Interviewer: What is the target?

Designer: A DUF5677 domain-containing protein from Burkholderiaceae, possibly just one domain of it. The site is a largely hydrophobic surface formed by several helices.

Interviewer: Here is the target sequence: MNLLPDGFLSPNVEAWRQEVRENATDWFALAEDINRASVAILGTLAPSSGSDRELGAAAMFARALQSFEAVILLTERGMLADAGALARNIVESAIYLGGLAMIADFPERMAASNNAHFASMAAALATHLEDDMGDAEAAADMRTLVDDVKAKGYVLKDIKLLQLAKEVGLDPLYQVVYRKRACQEFCV

And the starting 65-residue minibinder: MSFSKQQKLIFLVVLWAILASEFKFLRIKRRDDDDDDDEDEELEEIVKALFKSADDLSEELESDN

How do they meet?

Designer: The binder's first helix lies along the site, while its second touches the target around Trp27, Leu30 and Ile34. Every structure and outcome here is a model's prediction, plausible but unconfirmed by experiment.

Interviewer: The first candidate is L15I, in the first helix.

Designer: Predicted affinity holds steady. Isoleucine keeps leucine's contacts with the target's Leu30, Ile34 and Phe68 but loses Trp27 and Ala31. Binder Phe11 picks up Ala31, perhaps compensating.

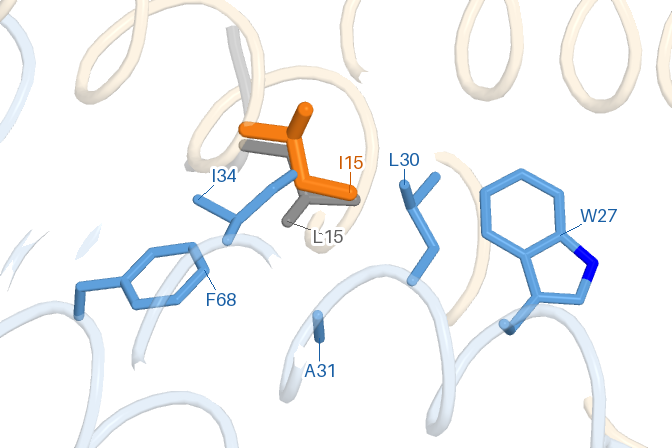
L15I beside target Trp27, Leu30, Ile34 and Phe68, with the old side chain gray, the new orange and target residues blue. Here and below, any dashes link polar atoms that lie close in one sampled model; some don't hold up in repeat predictions, and the text doesn't count them.

Interviewer: And L9I, earlier in that helix?

Designer: Again, no real change in predicted affinity. Both isomers rest against target Phe186, which seems indifferent to their branching.

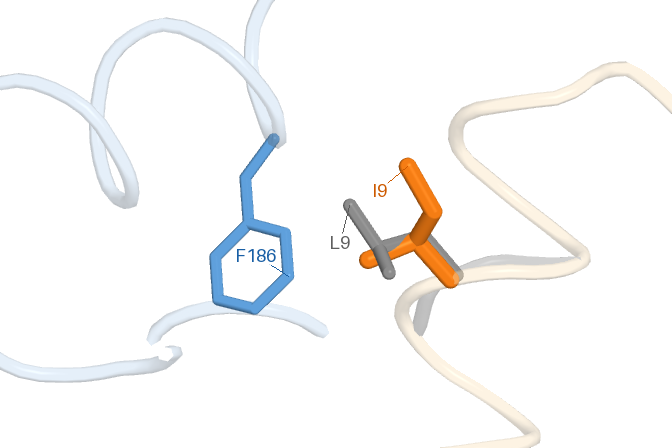
L9I beside target Phe186.

Interviewer: What about I28F, near the helix's far end?

Designer: Predicted affinity stays level. The ring keeps the target's Glu54, Leu100 and Ala101 and adds Arg53 and Ala57, but binder Lys24 loses Leu97 and Ala101. Extra bulk may simply redistribute the packing.

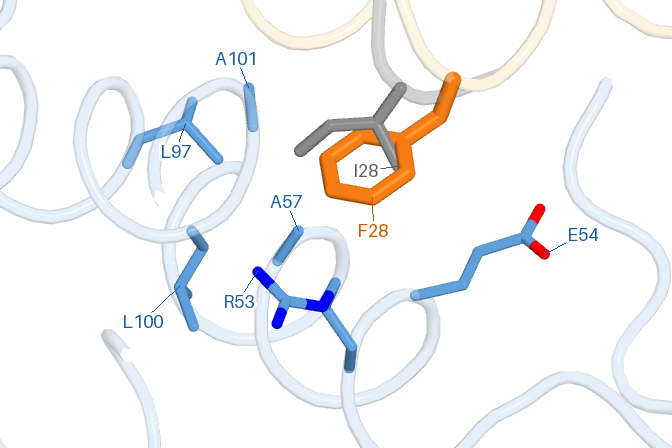
I28F with target Arg53, Glu54, Ala57, Leu100 and Ala101.

Interviewer: How does Q6W+E22M+D32S fare?

Designer: It leaves predicted affinity about the same. Binder Trp6 loses glutamine's contact with target Leu80. Met22 gives up glutamate's hydrogen bond to target Ser38 while reaching Ile34, and Ser32 removes a negative charge near target Glu54. Gains and losses may cancel.

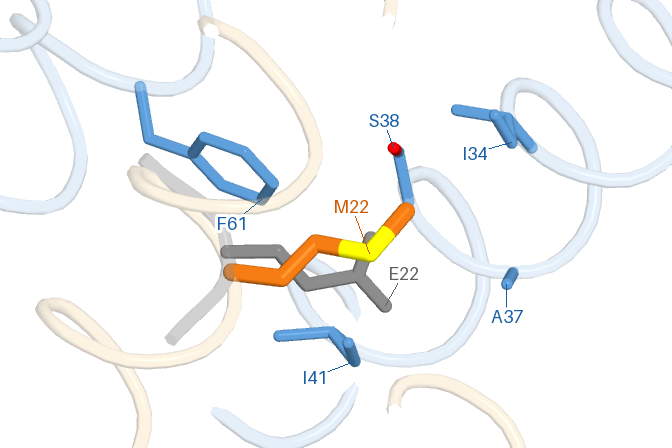
E22M with target Ile34, Ser38, Ile41 and Phe61.

Interviewer: Next is W16N, midway along the first helix.

Designer: Predicted affinity hardly moves. Asparagine still touches target Leu173 while losing Pro172, so the large ring appears dispensable.

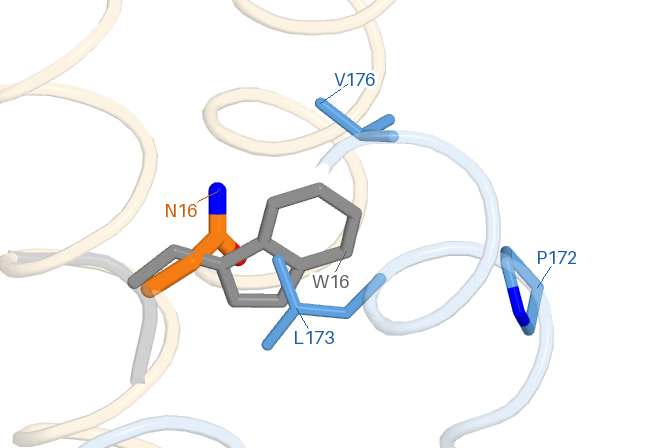
W16N near target Pro172, Leu173 and Val176.

Interviewer: What happens with Q6E+K8V+L50Y?

Designer: Predicted affinity falls sharply. Binder positions 6 and 8 still touch target Leu80 and Trp27, respectively. In the second helix, Tyr50 keeps target Leu30 and adds Ile34, while binder Phe3, Phe11 and Ile18 each lose some packing. Tyrosine might be too bulky, but the contacts don't clearly explain the fall or single out a substitution.

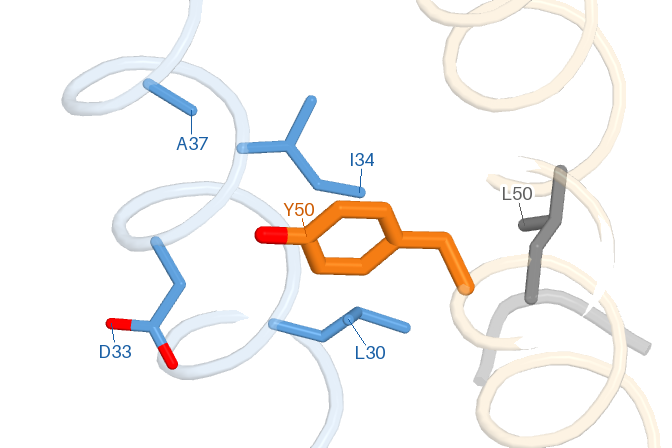
L50Y near target Leu30, Asp33 and Ile34, with the old binder laid onto the new pose.

Interviewer: And L26I+R27M+I28V, closing out the first helix?

Designer: There is little difference in predicted affinity. Ile26 keeps target Ile41, and Met27 settles against Ala101 and Met102, which arginine only grazes. Val28 trades target Leu100 for Arg53 and Ala57. This stretch seems to accept various hydrophobic shapes.

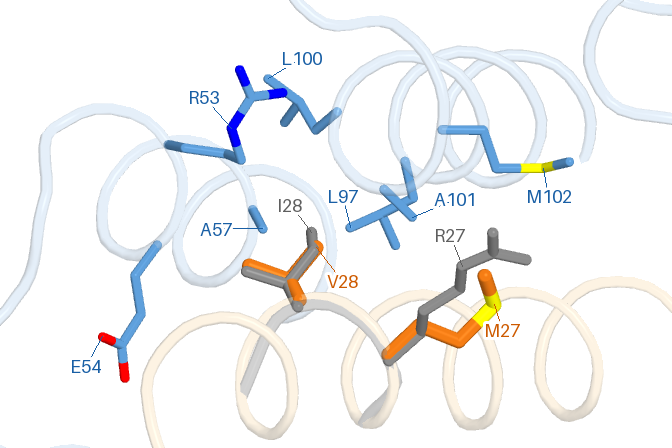
I28V and R27M with target Arg53, Ala57, Leu100, Ala101 and Met102.

Interviewer: Where does F11Y+F25H+E39S land?

Designer: Predicted affinity falls a long way, and the model cannot place the binder reliably. In the current lead, still the starting design, Phe11 nestles among target Trp27, Phe28, Ile72 and Thr75, and Phe25 among Ile41, Leu45, Ala57, Ala58 and Phe61. Glu39 only brushes the target. Burying polar groups in those greasy pockets is plausibly costly, though no substitution is isolated.

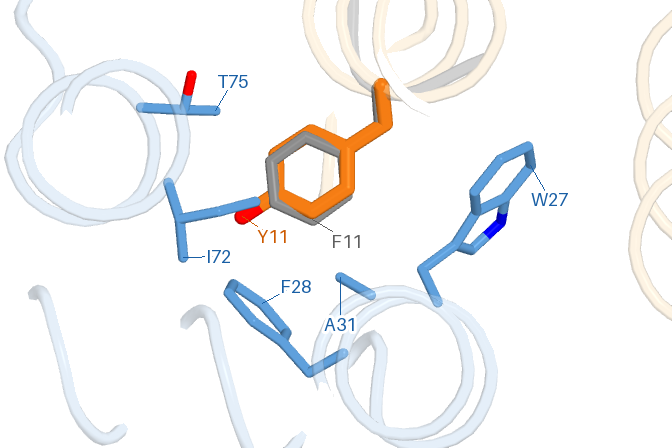
F11Y with target Trp27, Phe28, Ile72 and Thr75.

Interviewer: What about F3Y+F11H?

Designer: Predicted affinity falls steeply, again without a trustworthy pose. Phe3, in the binder's opening loop, shares target Trp27, Phe28 and Thr75 with Phe11, and both rings become more polar. Position 11 is common to this candidate and the previous one, which casts suspicion on it without proving the case.

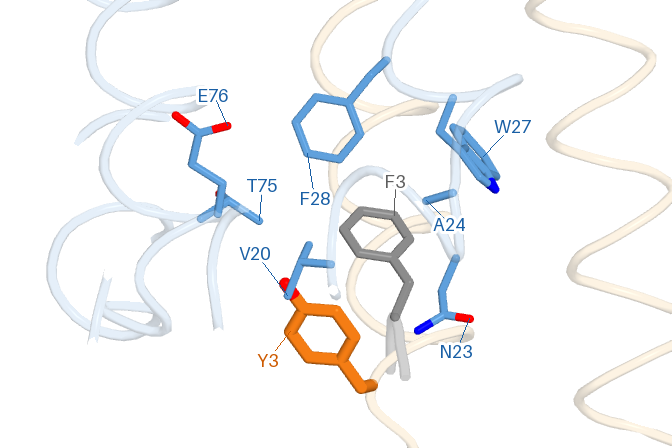
F3Y near target Val20, Trp27, Phe28 and Thr75, with the variant laid onto the earlier design's pose.

Interviewer: What does I18M do, in the middle of the first helix?

Designer: Predicted affinity rises, and this becomes the current lead. Methionine retains the target's Ile34, Ala64 and Phe68, gives up Ile90, and reaches Phe61 and Leu65. Its longer, flexible chain probably fits this hydrophobic hollow better than branched isoleucine.

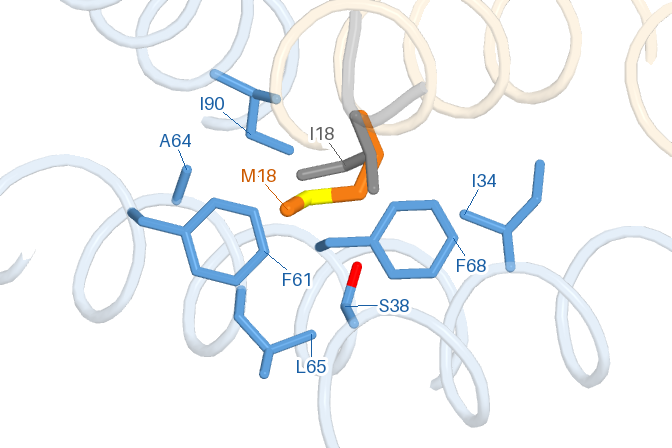
I18M among target Ile34, Phe61, Ala64, Leu65 and Phe68.

Interviewer: On that background, what about Q6R+Q7A+L15M?

Designer: Predicted affinity is essentially unchanged, so the current lead stays. Both glutamines' hydrogen bonds to the target backbone, at Phe186 and Thr75, disappear, though Arg6 and Ala7 still touch Leu80. Met15 reproduces leucine's contacts. Those hydrogen bonds appear to be optional.

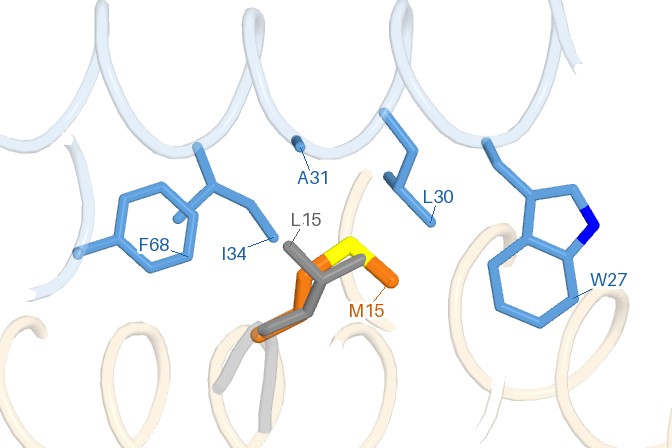
L15M with target Trp27, Leu30, Ala31, Ile34 and Phe68.

Interviewer: And K24S+E59K?

Designer: Predicted affinity neither rises nor falls appreciably. Lys24 lies along target Leu97, Gly98, Ala101 and Met102 and hydrogen-bonds to the Val168 backbone; serine keeps only Leu97. Binder Ala20 gains target Leu170, and position 59 has no lasting contact either way. Lysine's contacts may barely repay the cost of shielding its charge from water.

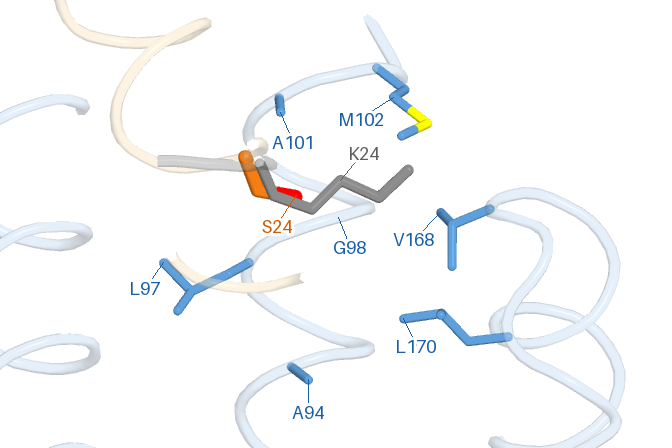
K24S near target Leu97, Ala101, Met102 and Val168.

Interviewer: What comes of K24S+L50S+S53K?

Designer: Here predicted affinity rises, and all three substitutions join I18M in the current lead. Ser24 behaves as before. Ser50 only skims target Leu30, where leucine sits snugly. Lys53 leaves serine's partner, target Trp27, to lie against Leu30 and form a salt bridge with Asp33. Binder Leu43 also gains target Ala40 and Ile41. Since K24S brings no gain alongside E59K, the second helix is the likelier source, but its substitutions cannot be separated.

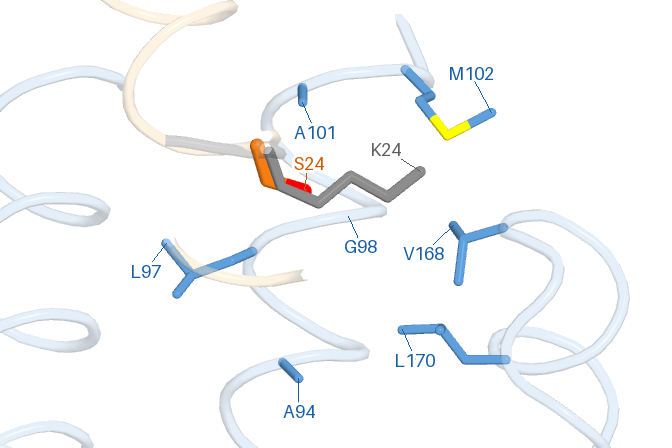
K24S with target Ala94, Leu97, Gly98 and Leu170.

Interviewer: How about A17R+S21N+E39D?

Designer: A large fall in predicted affinity follows, so the current lead stands. Arg17 keeps alanine's partners, target Ile90 and Val91, and adds Leu173. Asn21 keeps Phe61, adds Ala94 and Leu97, and hydrogen-bonds to the Ala94 backbone. Asp39 loses a faint touch on target Thr44. Despite the added contacts, forcing larger polar side chains, one of them charged, into hydrophobic surroundings probably costs too much.

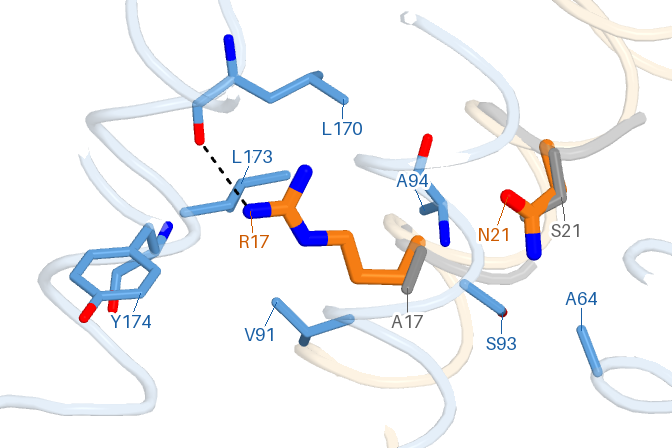
A17R and S21N near target Val91, Ala94 and Leu173.

Interviewer: And F3L+R27M?

Designer: With this pair predicted affinity rises, making it the current lead. Leu3 keeps target Val20, leaves Ala24, Trp27 and Phe28, and meets Thr75 and Leu80. Met27 touches target Ala101, where arginine has no stable partner. Binder Leu9, Phe11 and Val13 gain hydrophobic contacts, while Gln7 loses its hydrogen bond. R27M also appears in an earlier, neutral candidate, which hints at Leu3, but the backgrounds differ.

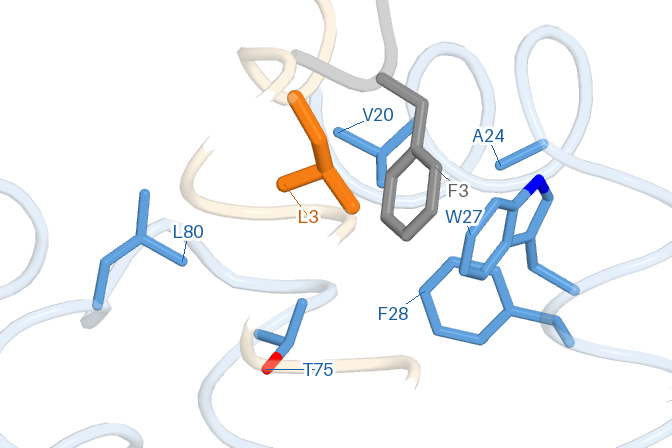
F3L among target Val20, Trp27, Phe28, Thr75 and Leu80.

Interviewer: Which design is best overall?

Designer: That last one, carrying F3L+I18M+K24S+R27M+L50S+S53K. Its predicted affinity is far above the starting design's, and its modelled interface is confident.

Its sequence is: MSLSKQQKLIFLVVLWAMLASEFSFLMIKRRDDDDDDDEDEELEEIVKASFKKADDLSEELESDN

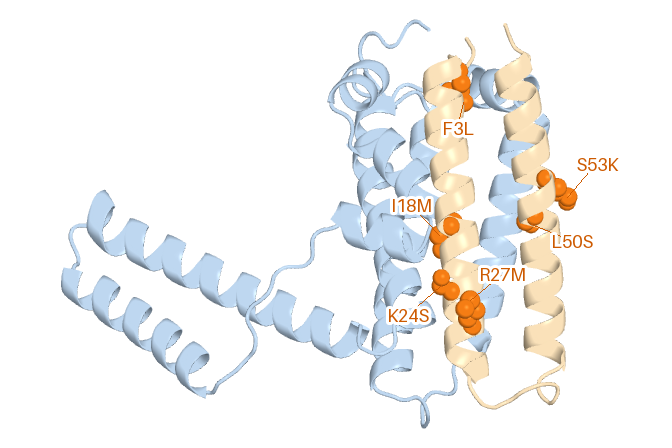
The final complex, with the target pale blue, the binder pale orange and side chains that differ from the start as orange spheres.

Interviewer: So what does this target want from a binder?

Designer: The predictions favor a helix with a continuous hydrophobic face. Binder Phe11 and Phe25 occupy patches around target Trp27 and Ile41, with Val14, Leu15 and Met18 covering Phe68 between them. Methionine at 18 is the one improvement traceable to a single substitution. Positions 17 and 21 appear best kept small, while 9, 15, 16, 24 and 28 tolerate the alternatives tried.

At the edges, the favored combinations pair Leu3 with Met27, and a small residue at 50 with a lysine at 53 that reaches target Asp33. The predictions argue against polar rings at 3, 11 and 25, larger polar side chains at 17 and 21, and possibly tyrosine at 50, though each warning comes from combined substitutions. Suitable shape and chemistry seem to matter more than simply adding contacts.